# Substitutions in an antibody Fv directed at a YgjP-like protein

The target was a YgjP-like metallopeptidase domain-containing protein.

Target sequence: MGFKENKEKALALITSRIAYFNKIYKYKYKKFAIKKQKTIWGSCSKKGNLNFNYKLIFLPTELLDYVIVHELCHLKEFNHSKKYWDLVEKAIPNYKILRKQARRFVIKSH

Starting Fv, numbered sequentially along each chain: VH: DVKLVESGGGLVKLGGSLKLSCAASGFDFEYYIMSWVRQTPEKRLELVATIFGPSSDTYHPDTMKGRFTISRDNAKNTLYLQMSSLKSEDTALYYCARVGPGYSLEFDYWGQGTTLTVSS VL: DVVMTQTPLSLPVSLGDPASISCRSSQSLLYTNGNTLLHWYLQKPGQSPKLLIYKASTRASGVPDKFSGSGSGTDFTLKISRVEAEDQGVYFCSQSLTVPRTFGGGTKLEIK

Predicted complex (target, then binder):
């Protein structure tokens, strides 16, 4: 199953989870897109453009949620400061474990 | 309270055009996946179109493609369906439906529907 | 598209009796997170559809426990333990695993 067949499932799941977490955060973003990339799970530009790898749908759901929250919080704090991680912790109290797990998936999916 | 109210249905000639509206309230409309689902006179349900969150990406089944366009105005909390080149088989009750925010992607709320009748 | 097949199409039931409705999908509805993406809707006479059961067996908010869903893979069942007049209507199964979402043909439940 390739990118085209999984793009719409990824779009549906990621849209649904952004809606869920934005009950907590209420952040505005310009748009998000589903990408076919080998090395990154997600990104957030300074203009508020979010990108998510379609392969997120194959991760354990905790990691999918972590990546979504990781990029949403960049709408408020662009750098990975203490302030940024305090925001992540609001929705993902165990983010330290999930951060280590997500880093391994990004490295090995290369 | 989540509320979805459809409007704009009516009697239209073959080949004609019509635009349906769905007014949404009681939730943060712009973050939800929204769909149009129609019910034929035989009572069968079928998906007409889906629009995803703020990205405004859309899906239309092949049978609807080119004739129907889903859109949304997030500032007005309103979903639209623009229909053109109408055929007799488009006669149906058209529902606005919201997709739930979880992983199961069910339709958790439906409007009351608005009727389209296509006459020869 | 995933085909959803419901049986029976018409289900006359005596008041107070149990009822059982079958739904079969053309492919497995199991998703990688362990959830089964099969849902049931009830459309009462003159009303729009309302969510009854989601994820095969989870009751929606406000749905009484006389309604139960079961099944996995491709074969699913909705059971009503004691049918009341207010349970009359058309029951639809639906899948959300693949795009587009598809629906069964419906089962009309009537008190005879």
């Amino acid at each position: 199953m390739g990118f085209k067949e999984n793009k719409e499932k990824a779009l549906a799941l990621i849209t649904s989870r952004i809606a869920y977490f934005n009950k907590i955060y209420k952040y505005k973003y310009k748009k998000f897109a589903i990408k076919k990339q080998k090395t990154i799970w997600g990104s957030c530009s300074k203009k508020g453009n979010l990108n998510f790898n379609y392969k997120l749908i194959f991760l354990p759901t905790e990691l999918l949620d972590y990546v979504i929250v990781h990029e949403l919080c960049h709408l408020k704090e662009f750098n990975h400061s203490k302030k940024y991680w305090d925001l992540v912790e609001k929705a993902i109290p165990n983010y330290k474990i999930l951060r280590k797990q997500a880093r391994r998936f990004v490295i090995k999916s290369h | 309270d989540v509320k979805l109210v459809e409007s704009g249905g009516g009697l239209v000639k073959l080949g004609g055009s019509l635009k349906l509206s769905c007014a949404a309230s009681g939730f943060d409309f712009e973050y939800y996946i929204m769909s149009w689902v129609r019910q034929t006179p035989e009572k069968r349900l079928e998906l007409v179109a889906t629009i995803f969150g703020p990205s405004s990406d859309t899906y239309h089944p092949d049978t609807m493609k080119g004739r129907f366009t889903i859109s949304r105005d997030n500032a007005k909390n309103t979903l639209y369906l623009q229909m053109s080149s109408l055929k007799s088989e488009d006669t149906a009750l058209y529902y606005c439906a919201r997709v739930g925010p979880g992983y199961s992607l069910e339709f958790d709320y439906w409007g009351q529907g608005t009727t389209l009748t296509v006459s020869s | 598209d995933v085909v959803m097949t419901q049986t029976p199409l018409s289900l006359p039931v005596s008041l107070g009796d149990p009822a059982s409705i079958s739904c079969r999908s053309s492919q497995s509805l199991l998703y990688t997170n362990g959830n089964t993406l099969l849902h049931w809707y009830l459309q009462k006479p003159g009303q729009s559809p309302k969510l009854l059961i989601y994820k095969a067996s989870t009751r929606a908010s406000g749905v009484p426990d006389k309604f139960s869903g079961s099944g996995s893979g491709t074969d699913f069942t909705l059971k009503i333990s004691r049918v009341e007049a207010e349970d009359q209507g058309v029951y639809f199964c639906s899948q959300s695993l693949t795009v587009p979402r598809t629906f069964g043909g419906g089962t009309k439940l009537e008190i005879k």

All structures and binding effects described here were inferred by computation, not measured.

## Step 1: heavy-chain p.Pro54Tyr

Predicted affinity fell sharply with heavy-chain p.Pro54Tyr. In the starting design, this CDR-H2 proline rested against target Tyr29. The variant could not be placed reliably, so its contacts were unknown, but a bulky tyrosine may have fitted poorly where a compact ring had constrained the loop.

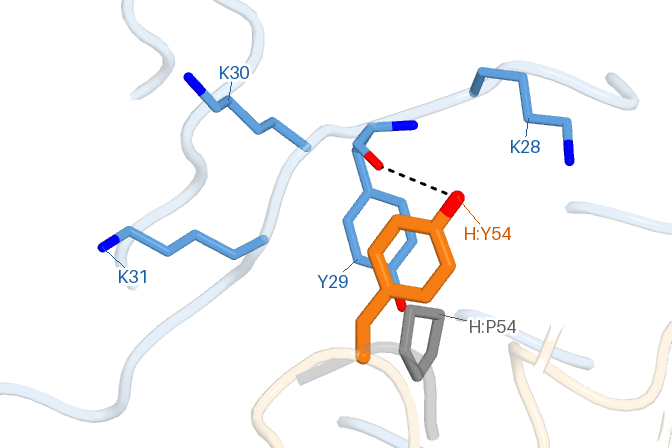
Heavy-chain p.Pro54Tyr, with the old side chain in gray, the new one in orange and target Lys28, Tyr29, Lys30 and Lys31 in blue. Only one of the repeated predictions is pictured each time, with dashes for its possible hydrogen bonds; a bond that most other predictions lack is treated as absent in the text.

## Step 2: heavy-chain p.Ile33Thr and light-chain p.Thr32Leu

Combining heavy-chain p.Ile33Thr with light-chain p.Thr32Leu was predicted to be very damaging. Heavy-chain Ile33 had covered target Ala12 and Thr15, while light-chain Thr32 only grazed target Ile57. No dependable binding geometry emerged. Lost hydrophobic contact with the helix was a plausible cause, though either substitution could have been responsible.

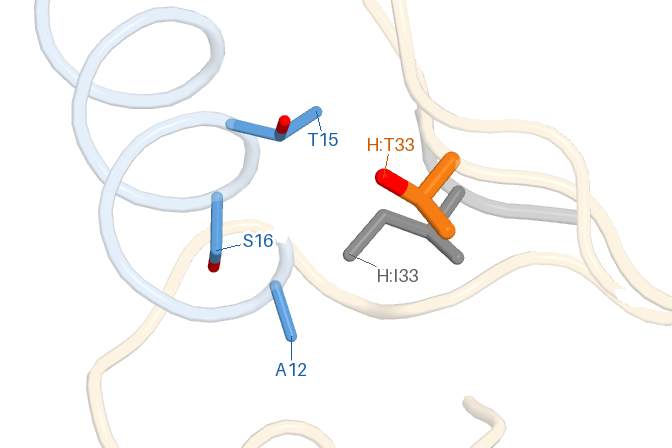
Heavy-chain p.Ile33Thr beside target Ala12, Thr15 and Ser16.

## Step 3: heavy-chain p.Tyr31Ser

The heavy-chain p.Tyr31Ser variant ranked worse than the running best. The CDR-H1 tyrosine had lain against target Ala19 and Tyr29 and hydrogen-bonded to the backbone of target Tyr27. Serine was probably too short to span that surface, although the variant's placement was too uncertain to confirm this.

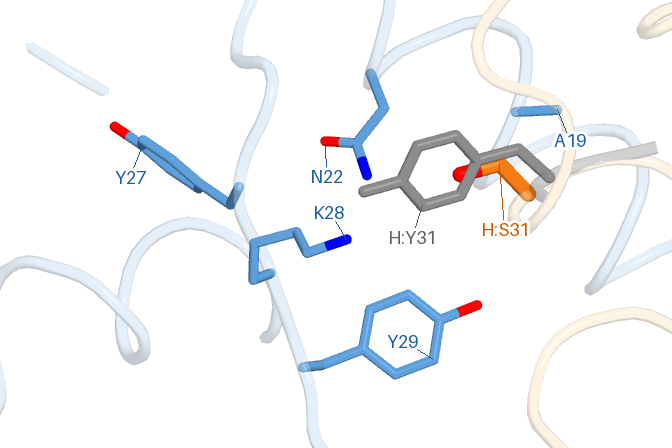
Heavy-chain p.Tyr31Ser with target Ala19, Asn22, Tyr27, Lys28 and Tyr29.

## Step 4: heavy-chain p.Tyr103Val and light-chain p.Tyr31Glu

Predicted affinity decreased when heavy-chain p.Tyr103Val was paired with light-chain p.Tyr31Glu. Heavy-chain Tyr103, in CDR-H3, had contacted target Leu13, Arg17 and Thr61 and hydrogen-bonded to target Arg17 and Asp65. Light-chain Tyr31, in CDR-L1, had met target Lys9 and Leu13 and bonded to the backbone of target Ile57. With both rings removed and no reliable model of the complex, the cost could not be apportioned.

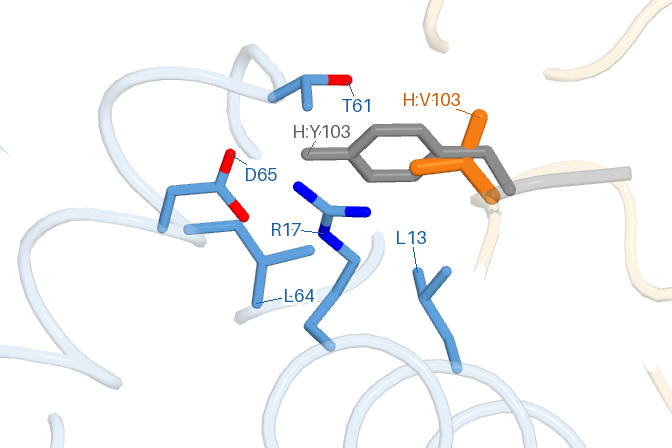
Heavy-chain p.Tyr103Val among target Leu13, Arg17, Thr61, Leu64 and Asp65.

## Step 5: heavy-chain p.Tyr59His

Heavy-chain p.Tyr59His was predicted to be damaging. This CDR-H2 tyrosine had only brushed target Glu8, and the histidine variant could not be positioned with confidence. So faint a contact did not explain the result.

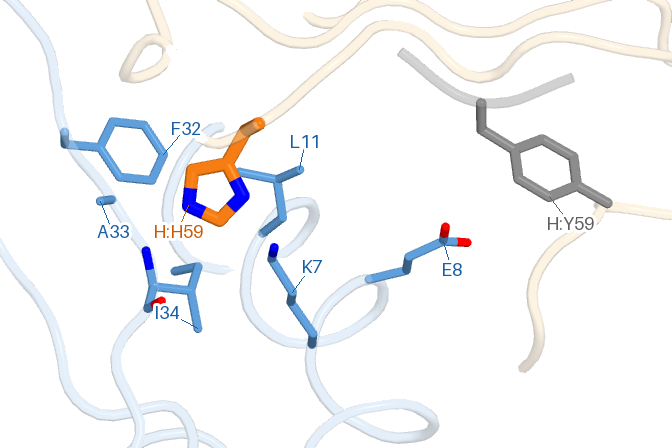
Heavy-chain p.Tyr59His, laid onto the earlier design's pose, with target residues including Lys7, Glu8 and Leu11.

## Step 6: heavy-chain p.Phe52Ile

With heavy-chain p.Phe52Ile, the design ranked far worse, leaving the starting Fv as the running best. The CDR-H2 phenylalanine had sat against target Leu11 and Ala12, whereas the variant's binding geometry was unresolved. Both side chains are hydrophobic, so the result suggested that this patch favored the reach and flat face of an aromatic ring.

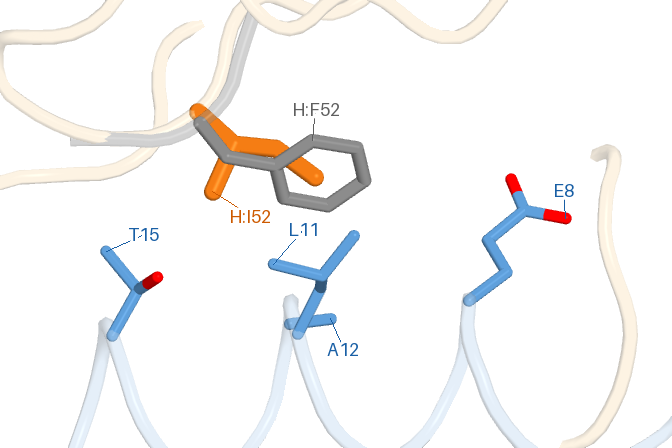
Heavy-chain p.Phe52Ile facing target Glu8, Leu11, Ala12 and Thr15.

## Step 7: light-chain p.Leu37Asp

Predicted affinity rose with light-chain p.Leu37Asp. The CDR-L1 leucine had scarcely reached target Lys9, but aspartate formed a salt bridge with it. Elsewhere, heavy-chain Tyr103 gained packing against target Asp65. The benefit most likely came from giving the lysine an oppositely charged partner in place of a nonpolar neighbor. This variant became the running best.

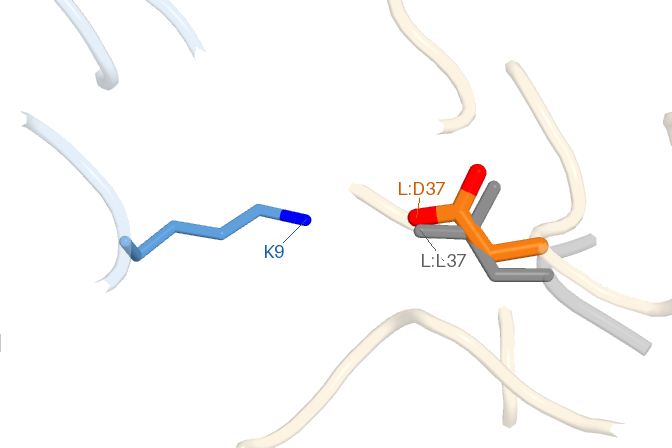
Light-chain p.Leu37Asp next to target Lys9.

## Step 8: heavy-chain p.Tyr32Trp and p.Pro101Leu

Together, heavy-chain p.Tyr32Trp and p.Pro101Leu greatly increased predicted affinity. In CDR-H3, Leu101 kept the proline's backbone hydrogen bonds to target Ser16 and Arg17 and its contact with target Tyr20, while also reaching target Ala19. CDR-H1 gave up that alanine: heavy-chain Trp32, unlike the tyrosine before it, had no persistent target contact, and heavy-chain Tyr31 also lost touch with it.

Leucine may have covered this part of the helix better, but neither substitution was tested alone. Both were carried forward.

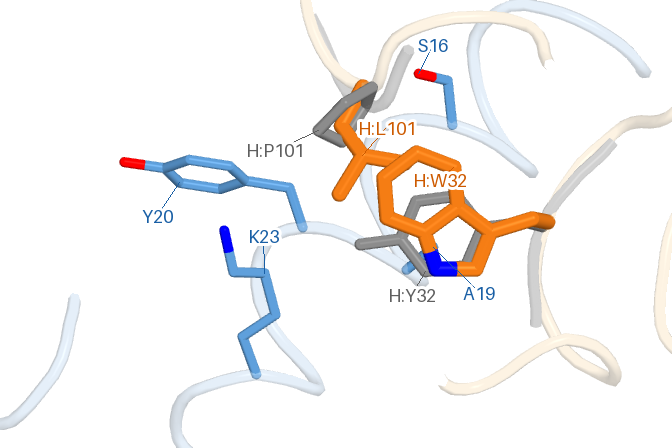
Heavy-chain p.Pro101Leu and p.Tyr32Trp with target Ser16, Ala19, Tyr20 and Lys23.

## Step 9: heavy-chain p.Tyr103Leu and light-chain p.Tyr31Trp

The modelled interface deteriorated markedly under heavy-chain p.Tyr103Leu plus light-chain p.Tyr31Trp. Heavy-chain Leu103 still touched target Arg17 and Thr61, but lost the hydrogen bonds to target Arg17 and Asp65 and the packing against target Leu13, Leu64 and Asp65. Light-chain Trp31 kept target Lys9 and spread over target Leu13, Ile57 and Phe58, without the tyrosine's bond to the Ile57 backbone. Light-chain Asn33 also left target Thr61. The added nonpolar contact apparently failed to offset these losses, though the substitutions' effects could not be separated.

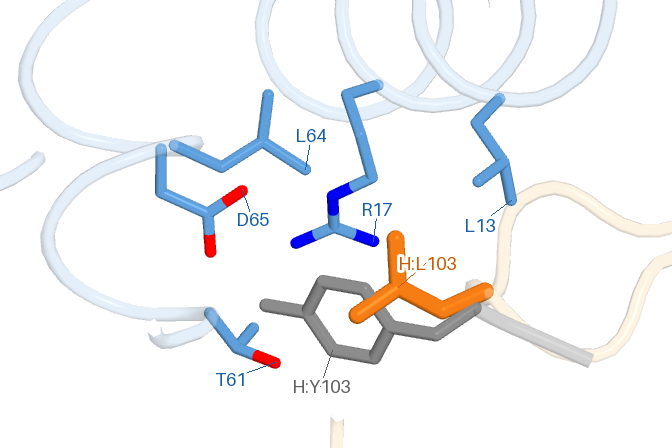
Heavy-chain p.Tyr103Leu beside target Leu13, Arg17, Thr61, Leu64 and Asp65.

## Step 10: heavy-chain p.Tyr31Asn and p.Gly102Ser

A variant carrying heavy-chain p.Tyr31Asn and p.Gly102Ser ranked far worse than the running best. The asparagine met target Ala19 instead of target Tyr29. The serine lacked the glycine's backbone hydrogen bond to target Ser16 and merely skimmed target Arg17, and heavy-chain Leu101 lost its own bond to target Ser16. Adding a side chain may have distorted CDR-H3, but losing the tyrosine, already unfavorable in step 3, could also have contributed.

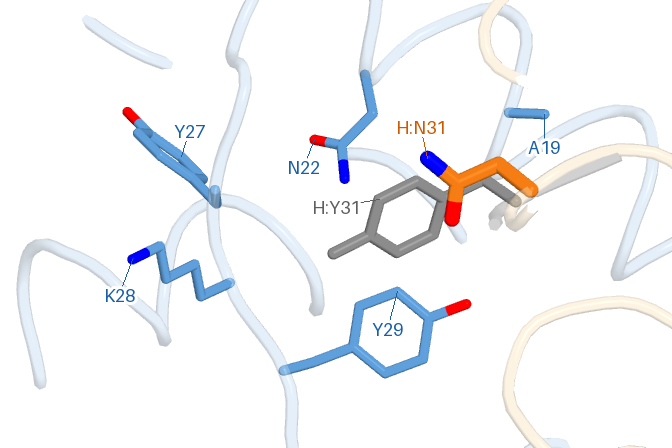
Heavy-chain p.Tyr31Asn with target Ala19, Asn22, Tyr27, Lys28 and Tyr29.

## Step 11: heavy-chain p.Gly53Trp

Heavy-chain p.Gly53Trp brought a steep fall in predicted affinity. The CDR-H2 glycine had made only marginal contact with target Thr15 and Tyr29, and the variant yielded no trustworthy arrangement. There may have been no room for an indole ring, or the loop may have needed glycine's backbone freedom.

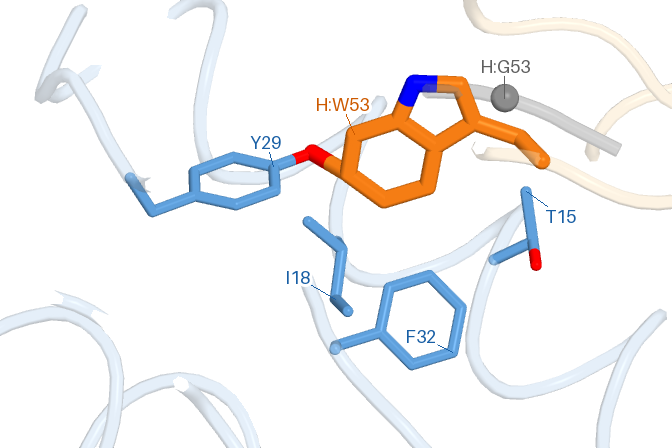
Heavy-chain p.Gly53Trp near target Thr15, Ile18, Tyr29 and Phe32.

## Step 12: heavy-chain p.Phe52Tyr

Heavy-chain p.Phe52Tyr was predicted to be advantageous. The ring stayed against target Leu11 and Ala12, and the residue now also contacted and hydrogen-bonded to target Glu8. Heavy-chain Ser55 gained a backbone-to-backbone bond with target Lys30, although heavy-chain Leu101 lost its bond to target Ser16 and heavy-chain Tyr103 its contact with target Leu13.

Unlike isoleucine in step 6, tyrosine preserved the aromatic face, and its hydroxyl probably helped by engaging the nearby carboxylate. It joined the running best.

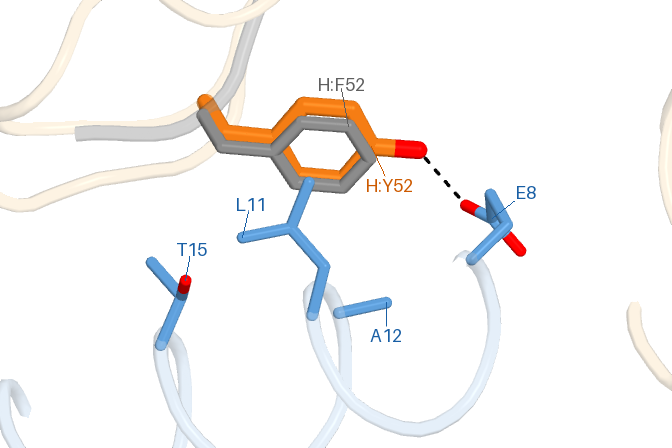
Heavy-chain p.Phe52Tyr facing target Glu8, Leu11, Ala12 and Thr15.

## Step 13: heavy-chain p.Pro54Gly

Predicted affinity decreased substantially with heavy-chain p.Pro54Gly. Proline had pressed against target Tyr29 and Lys30, whereas glycine only grazed that loop. Heavy-chain Ser55 exchanged its bond to target Lys30 for contact with target Phe32, and heavy-chain Tyr52 lost packing against target Glu8. Regained CDR-H3 backbone bonds to target Ser16 did not compensate. Taken with step 1, this suggested that proline's shape and rigidity mattered, since larger and smaller residues both fared badly.

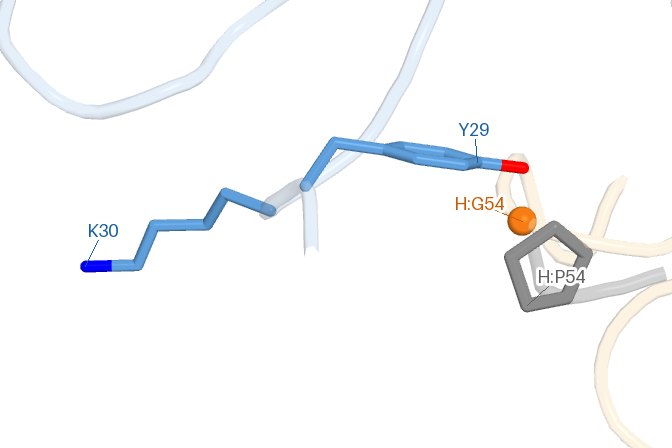
Heavy-chain p.Pro54Gly alongside target Tyr29 and Lys30.

## Step 14: heavy-chain p.Leu105Met

The design ranked far worse with heavy-chain p.Leu105Met. Methionine kept the CDR-H3 leucine's contacts with target Ala12 and Leu13 and added target Ser16. Heavy-chain Leu101 and Gly102 regained backbone bonds to that serine, while Leu101 stopped packing against it and light-chain Leu97 lost its backbone bond to target Lys9. These mixed changes did not explain so large a drop, though methionine's flexibility may have carried a cost.

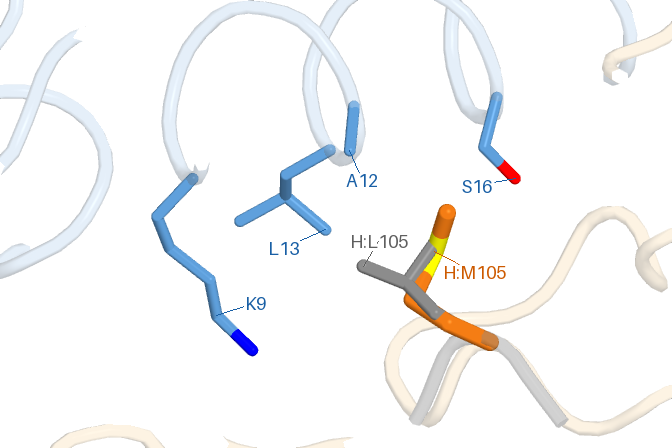
Heavy-chain p.Leu105Met with target Lys9, Ala12, Leu13 and Ser16.

## Step 15: heavy-chain p.Tyr52Phe and p.Leu101Pro

Restoring two starting residues through heavy-chain p.Tyr52Phe and p.Leu101Pro was predicted to be highly damaging. Phenylalanine no longer engaged target Glu8. Proline regained a backbone bond to target Ser16 but lost packing against target Ser16 and Ala19, the latter now met by heavy-chain Trp32. Heavy-chain Pro54 and Ser55 also lost their hold on target Lys30. The result agreed with steps 8 and 12 without isolating the leucine's contribution.

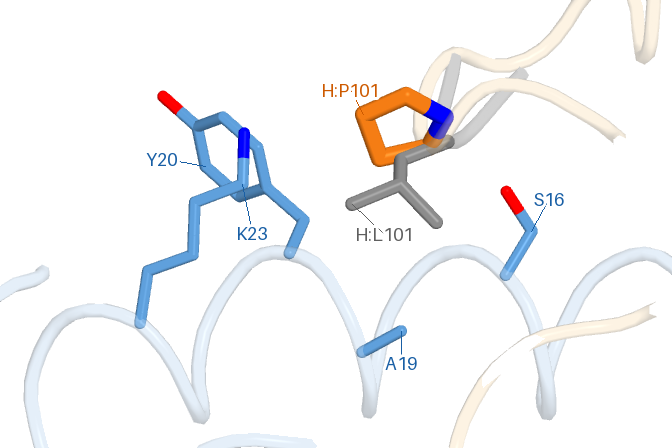
Heavy-chain p.Leu101Pro beside target Ser16, Ala19, Tyr20 and Lys23.

## Step 16: heavy-chain p.Tyr103Ile

On its own, heavy-chain p.Tyr103Ile made the modelled interface deteriorate severely. Tyrosine had hydrogen-bonded to target Arg17 and Asp65 and also lain against target Thr61 and Leu64. The Fv now shifted, leaving isoleucine against target Lys9 and Leu13, with a backbone bond to that lysine. Heavy-chain Asp57 gained a salt bridge to target Lys7, but heavy-chain Ile33, Tyr52 and Pro54 each lost packing. The tyrosine's ring and hydroxyl therefore seemed to anchor the binding orientation, consistent with the paired substitutions in steps 4 and 9.

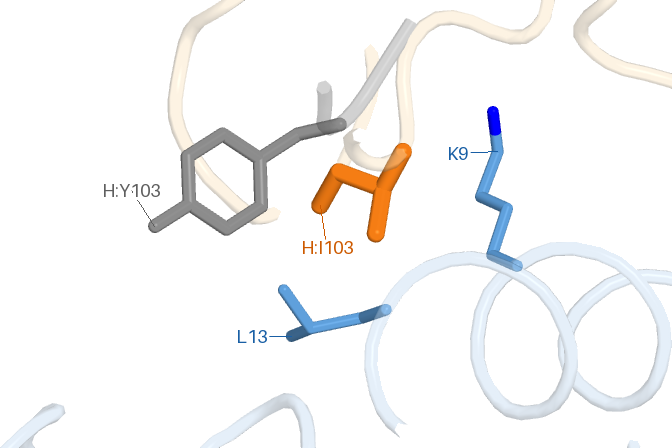
Heavy-chain p.Tyr103Ile, with the old binder laid onto the new pose, near target Lys9 and Leu13.

## Step 17: heavy-chain p.Gly100Leu

Predicted affinity fell far below that of the running best with heavy-chain p.Gly100Leu. The glycine backbone had hydrogen-bonded to target Ser16, which leucine hardly reached. Heavy-chain Leu101 lost its bond to target Arg17, and heavy-chain Pro54 and Ser55 disengaged from target Lys30. The added bulk probably kept CDR-H3 from settling against the helix.

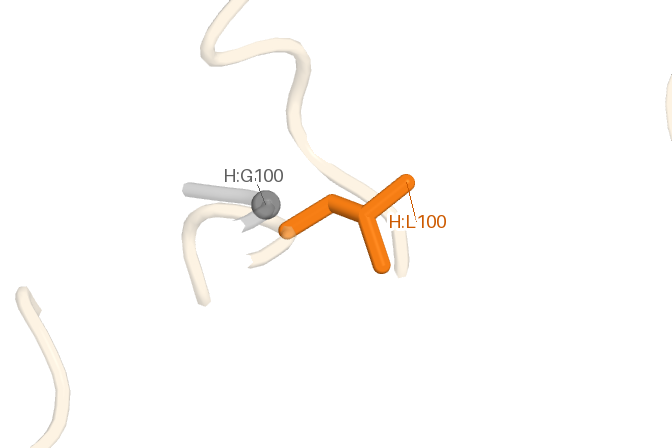
Heavy-chain p.Gly100Leu, with no target residue close enough to be drawn.

## The resulting design

The best design overall came from step 12. It carried light-chain p.Leu37Asp and heavy-chain p.Tyr32Trp, p.Phe52Tyr and p.Pro101Leu. It ranked far better than the starting Fv, and its interface was predicted with confidence.

Final sequence: VH: DVKLVESGGGLVKLGGSLKLSCAASGFDFEYWIMSWVRQTPEKRLELVATIYGPSSDTYHPDTMKGRFTISRDNAKNTLYLQMSSLKSEDTALYYCARVGLGYSLEFDYWGQGTTLTVSS VL: DVVMTQTPLSLPVSLGDPASISCRSSQSLLYTNGNTDLHWYLQKPGQSPKLLIYKASTRASGVPDKFSGSGSGTDFTLKISRVEAEDQGVYFCSQSLTVPRTFGGGTKLEIK

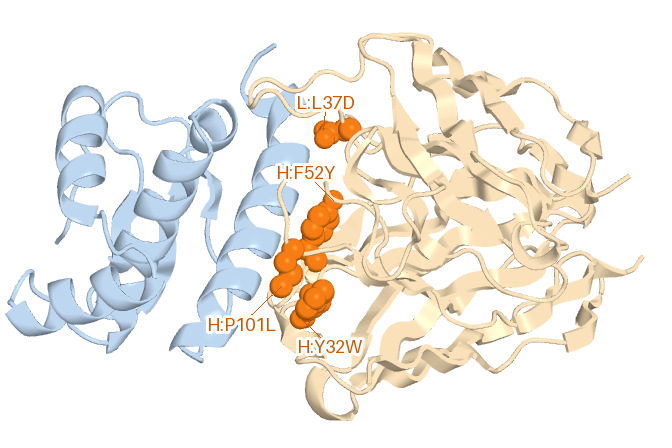
The whole final complex, with the target in pale blue, the binder in pale orange and side chains that differ from the start as orange spheres.

## What the predictions favored

The predictions favored tyrosines that combined packing with hydrogen bonding: heavy-chain Tyr103 at target Arg17 and Asp65, and heavy-chain Tyr52 at target Glu8, Leu11 and Ala12. They also preferred an acidic residue at light-chain position 37, opposite target Lys9, and heavy-chain Tyr31 and Pro54 against target Tyr29.

Along the target helix from Ala12 to Tyr20, branched hydrophobic side chains fared best at heavy-chain Ile33, Leu101 and Leu105. The first two were changed only alongside other positions, as were heavy-chain Trp32 and light-chain Tyr31, so their individual importance remained less certain.

The models argued against bulk at heavy-chain Gly53 and Gly100, and possibly against any side chain at heavy-chain Gly102. They also disfavored aliphatic replacements at heavy-chain positions 52 and 103, methionine at heavy-chain position 105 and the loss of heavy-chain Pro54. The clearest single gains in predicted affinity came from supplying a partner for a charged target residue while keeping the aromatic contacts in place.